Mutations in a minibinder against a putative bacterial pre-16S rRNA nuclease

The target is a putative pre-16S rRNA nuclease from bacteria, possibly a single domain of the full protein.

Target sequence: MGRVLALDWGRVRIGVALSDPTGSLASPYRTLSARPRETFLRELAGILREEEVELVLIGLPLHMNGSEGESAEAARALAAEVETLGVPVRLWDERLSSFTAESNLREAGRKPSRDKARVDRVAAAILLQEFLDSGES

The starting design is a helical minibinder of 89 residues: SSIPEEFRDVKRRVRRFIEEIERGLYDREGILRRLSQFGSELFDILVAAEETSQRIFMFVMKMKRAHEAFERTGDVEELVRALREALKN

Modelled complex:
């Protein structure tokens, strides 16, 4: 498996994580502005090319009953746009992640002394590592 | 305290926690509460670091996985094995 990139979607900021070339170890990479969308897509396309990304992972936040809210609809819309950049896209069900881990990240992001952009890219790295460890590809 | 010192302190407290579990000092709720506290401290360490250490990140991921498994199964022996494995880094 080659290099995988993960996006943790948000309305203002999108956390980006990147794996090593073998697709084994995730690292926080960057935090990008979600808007303007054209600027985000242009920056992402540059990263995909420079890092030779072979797969893009996008978190899909579902309600526990499997229904989608506005965040999930936004994630699917983003996936459709990213697919136009020429790299396969995989939606990853965030319900497969521990609720406790998401609670800890939200708590850390609320602290006034914390760098919110760093929280975003750490969240993306955790999502990516869970995908890599799952063996799903 | 520096990030390396905070990380070493958390690991030392995890080692002590394993011993306390093996001595039967906690019920399930007590174990879950302490795992959550470790999780919060470790995520603060990750976020505070200017450069993410792969060692710290992998320890946090292993702790997270152990916590998730224990929430699902309540298996104390499995938890202790997973925590010991995380500490081998």
């Amino acid at each position: 498996m080659g290099r995988v990139l993960a996006l943790d979607w948000g309305r203002v900021r999108i956390g980006v994580a990147l794996s090593d070339p073998t697709g084994s170890l995730a690292s926080p990479y960057r935090t990008l502005s979600a808007r303007p969308r054209e600027t985000f897509l242009r920056e992402l396309a540059g990263i995909l090319r420079e890092e030779e990304v072979e797969l893009v992972l996008i978190g899909l936040p579902l309600h526990m009953n499997g229904s989608e809210g506005e965040s999930a609809e936004a994630a699917r819309a983003l996936a459709a746009e990213v697919e136009t950049l020429g790299v396969p896209v995989r939606l990853w069900d965030e319900r497969l992640s521990s609720f406790t881990a998401e609670s800890n990240l939200r708590e850390a992001g609320r602290k006034p002394s914390r760098d919110k952009a760093r929280v975003d890219r750490v969240a993306a790295a955790i999502l990516l590592q869970e995908f890599l460890d799952s063996g799903e590809s | 305290s520096s990030i390396p010192e905070e990380f070493r302190d958390v690991k030392r407290r995890v080692r002590r926690f394993i011993e306390e579990i093996e001595r039967g000092l906690y019920d399930r709720e007590g174990i879950l509460r302490r795992l959550s506290q470790f999780g919060s401290e470790l995520f603060d360490i990750l976020v505070a670091a200017e450069e993410t250490s792969q060692r710290i990140f992998m320890f946090v991921m292993k702790m997270k996985r152990a916590h998730e498994a224990f929430e699902r199964t309540g298996d104390v022996e499995e938890l202790v094995r997973a925590l010991r494995e995380a500490l081998k880094n």

The site centers on the target helix bearing Arg118, Val119, Val122, Ala125, Ile126, Gln129 and Glu130. Nearby lie Leu25 to Pro28 and a loop, Ser97 to Thr100, that leads into another helix. The binder faces this surface with its second and third helices.

Every structure here is a model, and every verdict on binding is computed rather than measured. Each step is made on the current lead and compared with it, beginning with the starting design.

Step 1. L46K+E68S changes binder Leu46, which packs on target Val122, and binder Glu68, which sits near the like charge of target Glu130. The pair is predicted to destabilize the complex severely and is dropped. The model finds no reliable placement for the variant. Putting a charged lysine against nonpolar Val122 could outweigh any relief of repulsion at position 68, although neither mutation is tested alone.

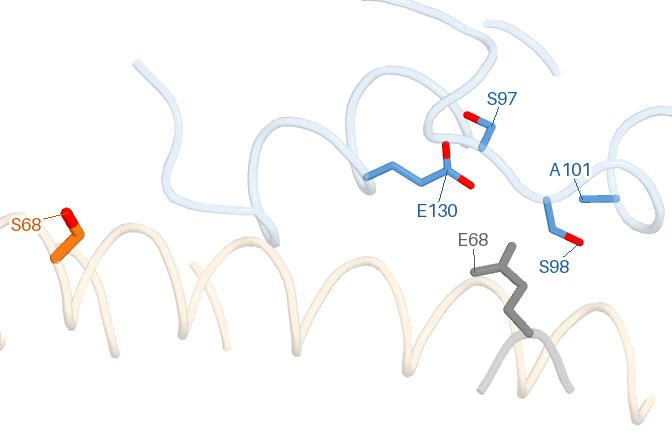
E68S with the variant laid onto the earlier pose, showing the old side chain in gray, the new one in orange, and target Ser97, Ser98, Ala101 and Glu130 in blue. Throughout, dashed lines are the polar contacts of just the one model drawn; the text follows the consensus of the predictions, so the two can differ.

Step 2. V76K replaces a valine in the binder's fourth helix that has no consistent contact with the target. The calculation strongly disfavors it, and the lead is unchanged. The binding pose becomes uncertain, which the contacts do not explain. Val76 may help hold the binder's own helices together.

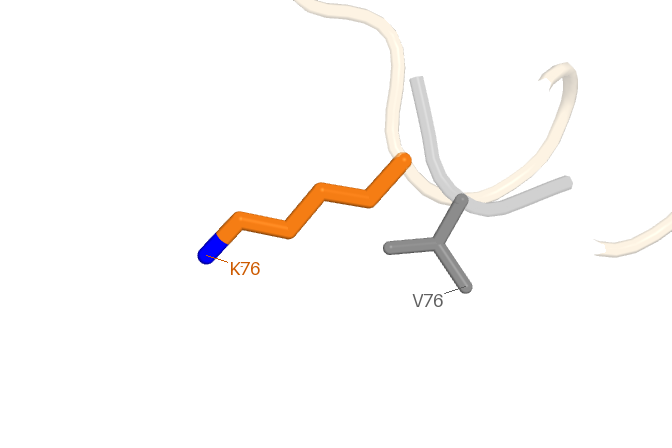
V76K, with no target residue near enough to draw.

Step 3. V47A+H67V alters binder Val47, which rests on target Arg114, Arg118 and Val119 and hydrogen-bonds through its backbone to Arg118, and binder His67, which grazes target Thr100. Predicted binding is essentially unchanged, so neither mutation is kept. Ala47 retains only the backbone bond, and binder Met58 leaves target Leu25. Meanwhile, binder Val67 and Met63 settle on target Phe99, and binder Glu71 bonds to the backbone of target Ser98. Gains and losses may cancel.

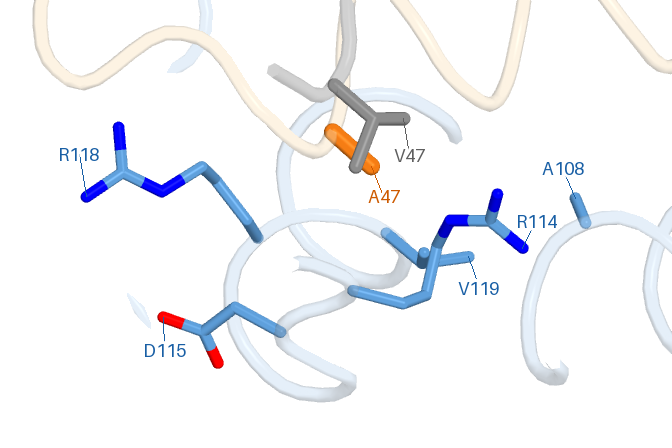
V47A beside target Ala108, Arg114, Asp115, Arg118 and Val119.

Step 4. F43Q+Q54H replaces binder Phe43, packed against target Ala101, Asn104, Leu105 and Ile126, and binder Gln54, which hydrogen-bonds to target Ser27 and the Ala26 backbone. The combination is predicted to weaken binding greatly and is discarded. No dependable pose emerges. Polar glutamine seems a poor substitute for a ring in largely nonpolar surroundings, but His54 may also contribute.

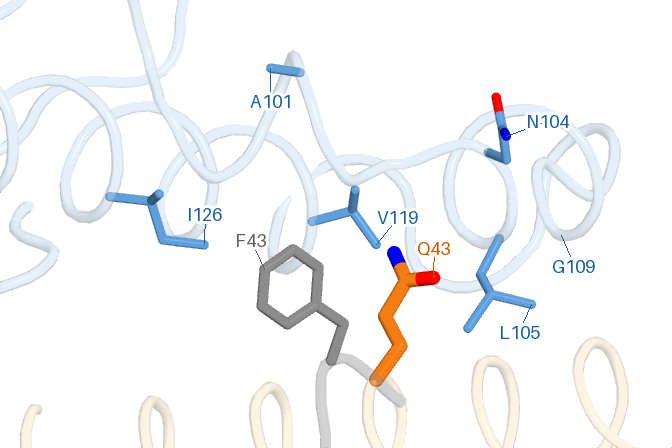
F43Q among target Ala101, Asn104, Leu105, Gly109, Val119 and Ile126.

Step 5. F43V+F57Q changes the same Phe43 together with binder Phe57, which lies on target Ala26, Ala125, Ile126 and Gln129. A large destabilization is predicted, and the starting design remains the current lead. The model cannot place this variant with confidence. Both rings cover Ile126, so a smaller valine and a polar glutamine probably leave too little hydrophobic contact there.

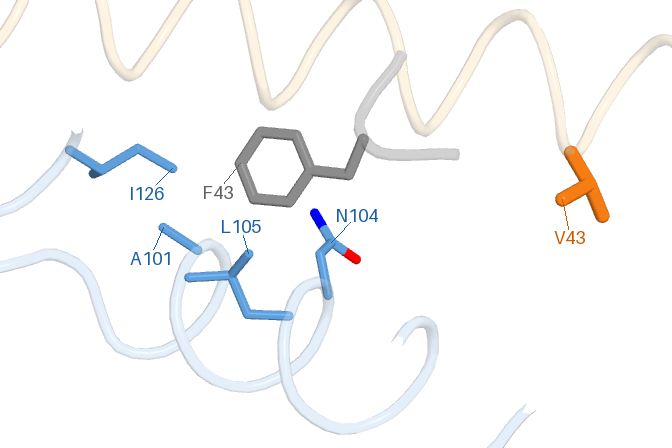
F43V laid onto the earlier pose, with target Ala101, Asn104, Leu105 and Ile126.

Step 6. A69E+E78R changes positions in the binder's third and fourth helices, neither in steady contact with the target. The calculation favors the pair, and this variant becomes the current lead. The new side chains also make no lasting target contact, so the interface offers no explanation. Altered charge interactions within the binder might steady its fold.

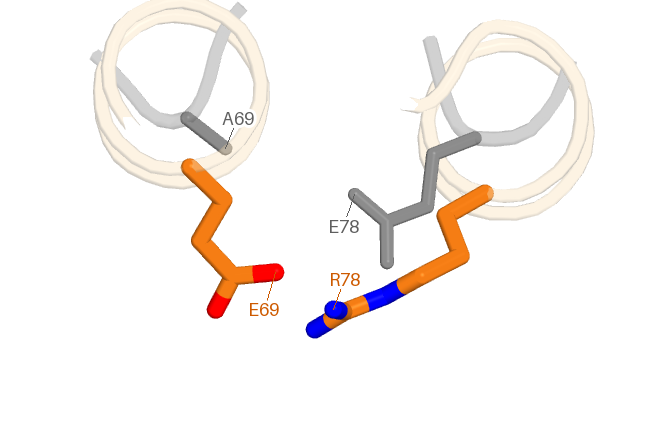
A69E+E78R, with no target residue within drawing range.

Step 7. F43N+E71R replaces binder Phe43, now on target Asn104, Leu105 and Ile126, and binder Glu71, which has no regular target partner. Binding is predicted to weaken sharply, so both are dropped. The pose is again unresolved. Every variant lacking Phe43 so far has fared this way, which suggests that the ring matters, though each carries a second mutation.

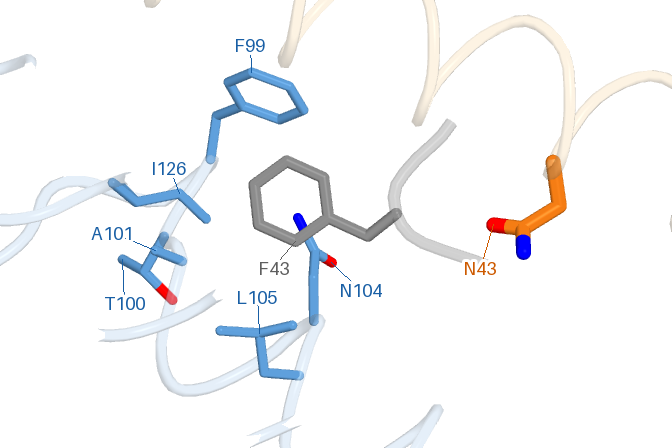
F43N laid onto the earlier pose, with target Phe99, Thr100, Ala101, Asn104, Leu105 and Ile126.

Step 8. S36H+V47A changes binder Ser36, which has no stable target contact, and binder Val47, which packs on target Ala108 and Val119 and keeps its backbone bond to Arg118. This variant is disfavored by the calculation and set aside. His36 only brushes target Thr100 and Asn104, while Ala47 scarcely reaches Arg118, Val119 and Val122. Lost packing is a plausible cause, but V47A is tolerated alongside H67V in step 3. Either that partner compensates or His36 carries a cost here.

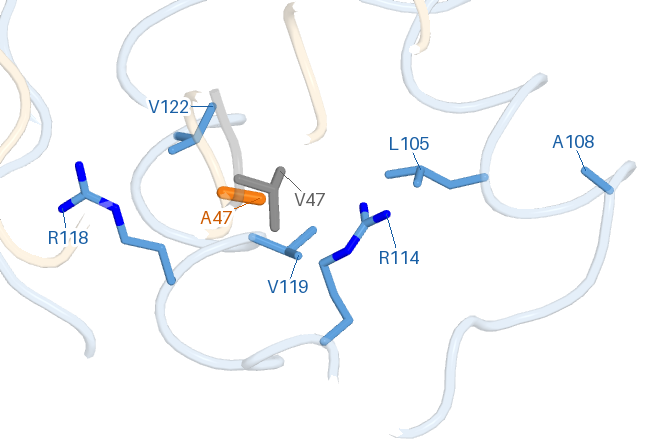
V47A near target Leu105, Ala108, Arg114, Arg118, Val119 and Val122.

Step 9. Q54Y replaces binder Gln54, which hydrogen-bonds to target Ser27. It is predicted to strengthen binding and joins the current lead. Tyr54 gives up that bond and packs on target Leu25, while binder Val47 gains packing on target Arg118 and Val122. Covering a leucine with a broad ring, along with the closer fit at Val47, appears to be worth more than the polar contact.

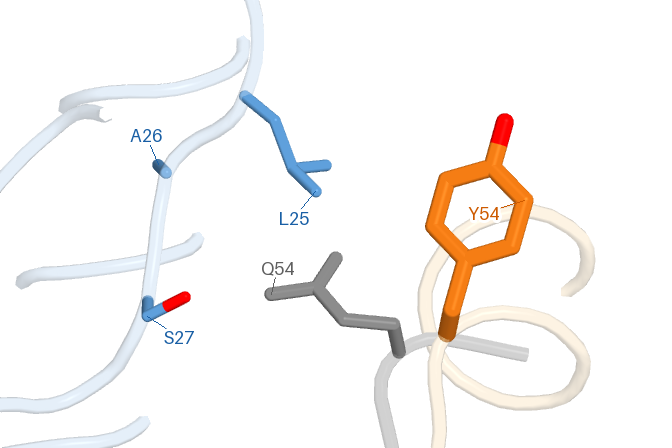
Q54Y beside target Leu25, Ala26 and Ser27.

Step 10. H67F replaces binder His67, which makes only glancing contact with target Phe99. The calculation shows no clear preference, and the lead keeps histidine. Phe67 packs on target Ser98 and Phe99, binder Met63 also meets Phe99, and binder Ser36 bonds to the Ser98 backbone. These added contacts do not translate into a predicted gain.

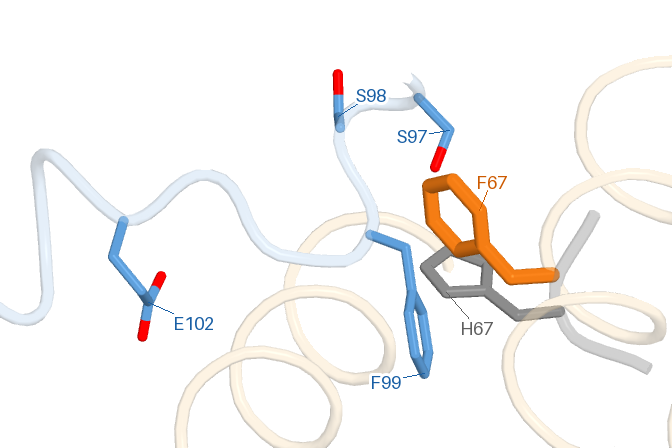
H67F next to target Ser97, Ser98, Phe99 and Glu102.

Step 11. V60F+H67F changes binder Val60, which packs on target Phe99, and the lightly touching His67. Together they are predicted to stabilize the complex, and both are carried forward. Phe60 spans target Phe99, Thr100 and Ile126. The contacts gained in step 10 return, although binder Leu46 and Thr52 lose hydrogen bonds to target Arg118. Since H67F alone is neutral, V60F probably supplies the gain, at least alongside Phe67, by filling space between the target's loop and helix that valine cannot.

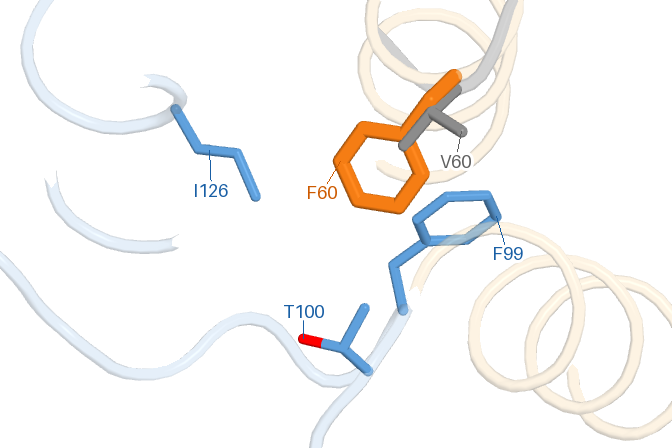
V60F with target Phe99, Thr100 and Ile126.

Step 12. F43R replaces binder Phe43, which in the current lead sits on target Val119, Val122 and Ile126. The mutation is predicted to weaken binding and is not kept. Arg43 packs on target Thr100 instead, and binder Glu68 loses a hydrogen bond to target Ser97. This single mutation isolates position 43: a charged side chain appears unable to replace the ring on that hydrophobic patch.

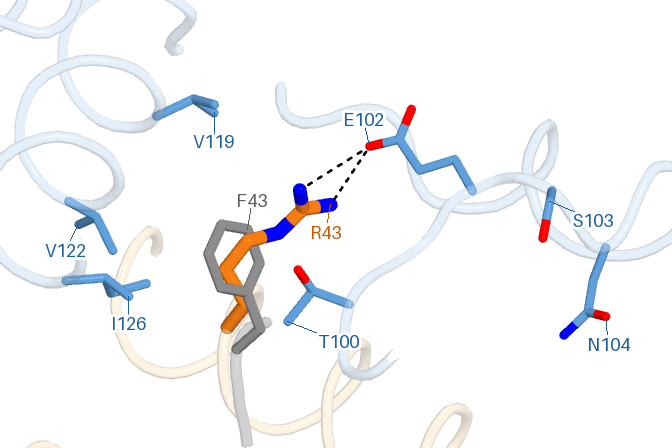
F43R among target Thr100, Glu102, Ser103, Asn104, Val119, Val122 and Ile126.

Step 13. Y54F+M58I alters binder Tyr54, packed on target Leu25, and binder Met58, which skims the same leucine. The calculation disfavors the pair, leaving the lead as it is. Both new residues pack on Leu25, so the contacts do not account for the loss. The tyrosine hydroxyl may matter, or beta-branched isoleucine may suit the helix less well than methionine.

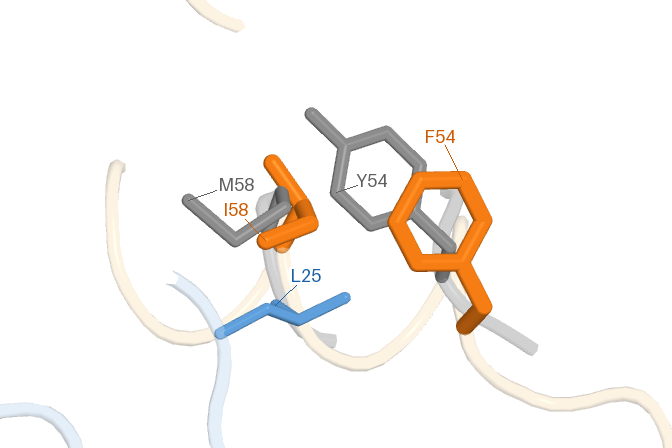
Y54F+M58I beside target Leu25.

Step 14. G39A+K64E changes binder Gly39, in faint contact with target Phe99 and Thr100, and binder Lys64, which packs on target Phe99 and Ile126 and forms a salt bridge with Glu130. The complex is predicted to be much less stable, and the pair is dropped. The binder shifts: Glu64 lies against target Ser98, Thr100 and Ala101, while Ala39 grazes Thr100 and Asn104. Binder Phe43 trades target Val119 for Asn104 and Leu105, and binder Val47 leaves target Val122. Turning attraction to Glu130 into repulsion is a likely cause, though the added methyl at position 39 could also disturb the fit.

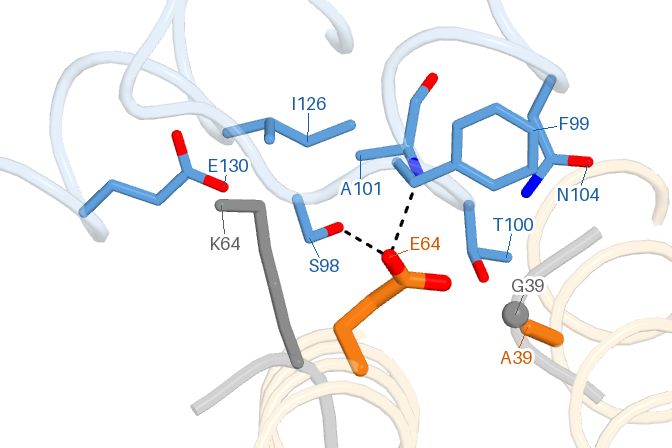
G39A+K64E with target Ser98, Phe99, Thr100, Ala101, Asn104, Ile126 and Glu130.

Step 15. F67P replaces binder Phe67, which rests on target Ser98 and Phe99. Weaker binding is predicted, so the lead stands. Pro67 makes no steady target contact, and the pose moves. Binder Arg65 gains a salt bridge to target Glu130, but binder Ser36, Val47 and Phe60 lose their contacts with target Ser98, Val122 and Thr100, respectively. Proline lacks a backbone NH and probably distorts the third helix.

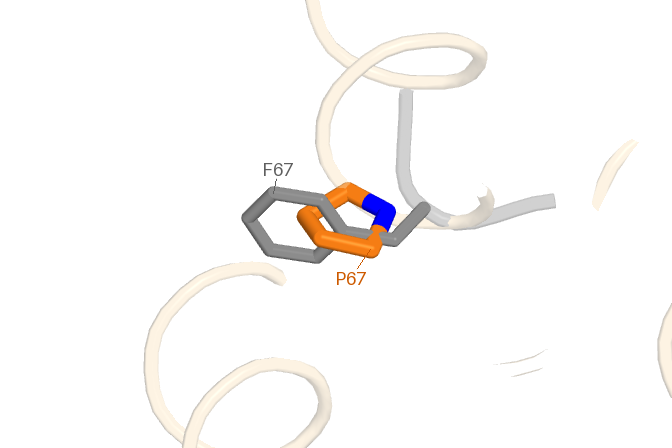
F67P with the old binder laid onto the new pose and no target residue near enough to draw.

Step 16. F67T changes the same ring on target Ser98 and Phe99. Predicted stability stays about level, and phenylalanine is retained. Thr67 still packs on Phe99. Binder Phe43 adds contacts with target Leu105 and Ala108, and the backbone of binder Leu46 regains target Arg118, while binder Glu68 loses target Ser97. The ring seems dispensable, which supports backbone distortion as the cost of proline.

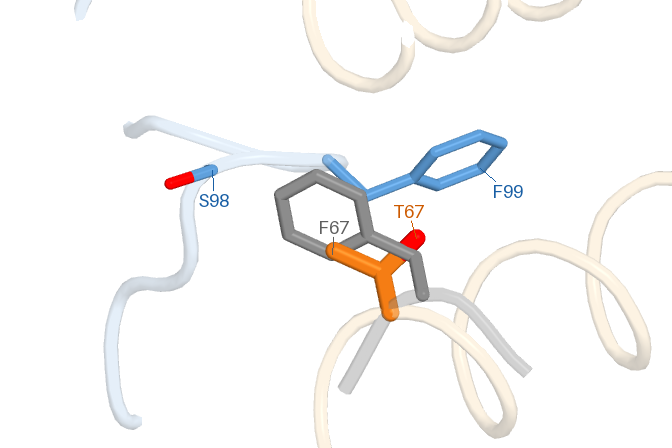
F67T beside target Ser98 and Phe99.

The best design overall comes from step 11 and carries Q54Y+V60F+H67F+A69E+E78R. It is predicted to bind far more strongly than the starting design, with a confidently modeled interface.

Final sequence: SSIPEEFRDVKRRVRRFIEEIERGLYDREGILRRLSQFGSELFDILVAAEETSYRIFMFFMKMKRAFEEFERTGDVERLVRALREALKN

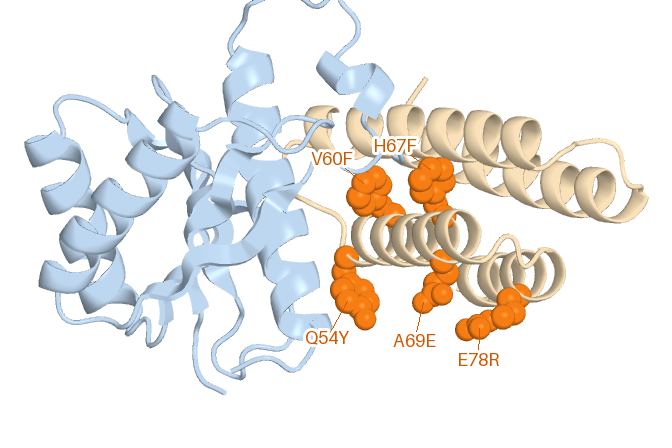
The whole final complex, with the target pale blue, the binder pale orange, and side chains that differ from the start as orange spheres.

For this target, the predictions favor broad hydrophobic coverage of Val119, Val122, Ile126 and Phe99. The best-supported choices on the binder are phenylalanine at 43 on the target helix, phenylalanine at 60 bridging Phe99 and Ile126, and tyrosine at 54 on Leu25. Binder Leu46, Val47 and Phe57 extend the nonpolar surface, and Lys64 supplies a positive partner for target Glu130, although these are changed only in pairs. Binder Met61 on target Ile126 and the salt bridge from binder Asp44 to target Arg110 are untested.

Binder position 67 accepts histidine, phenylalanine or threonine about equally, but not proline. The calculations also argue against lysine at 76 and arginine at 43, and, less directly, against polar residues at 43, 46 or 57 and an acid at 64. Glu69 and Arg78 are favored together despite making no steady target contact, so positions away from the interface deserve attention too.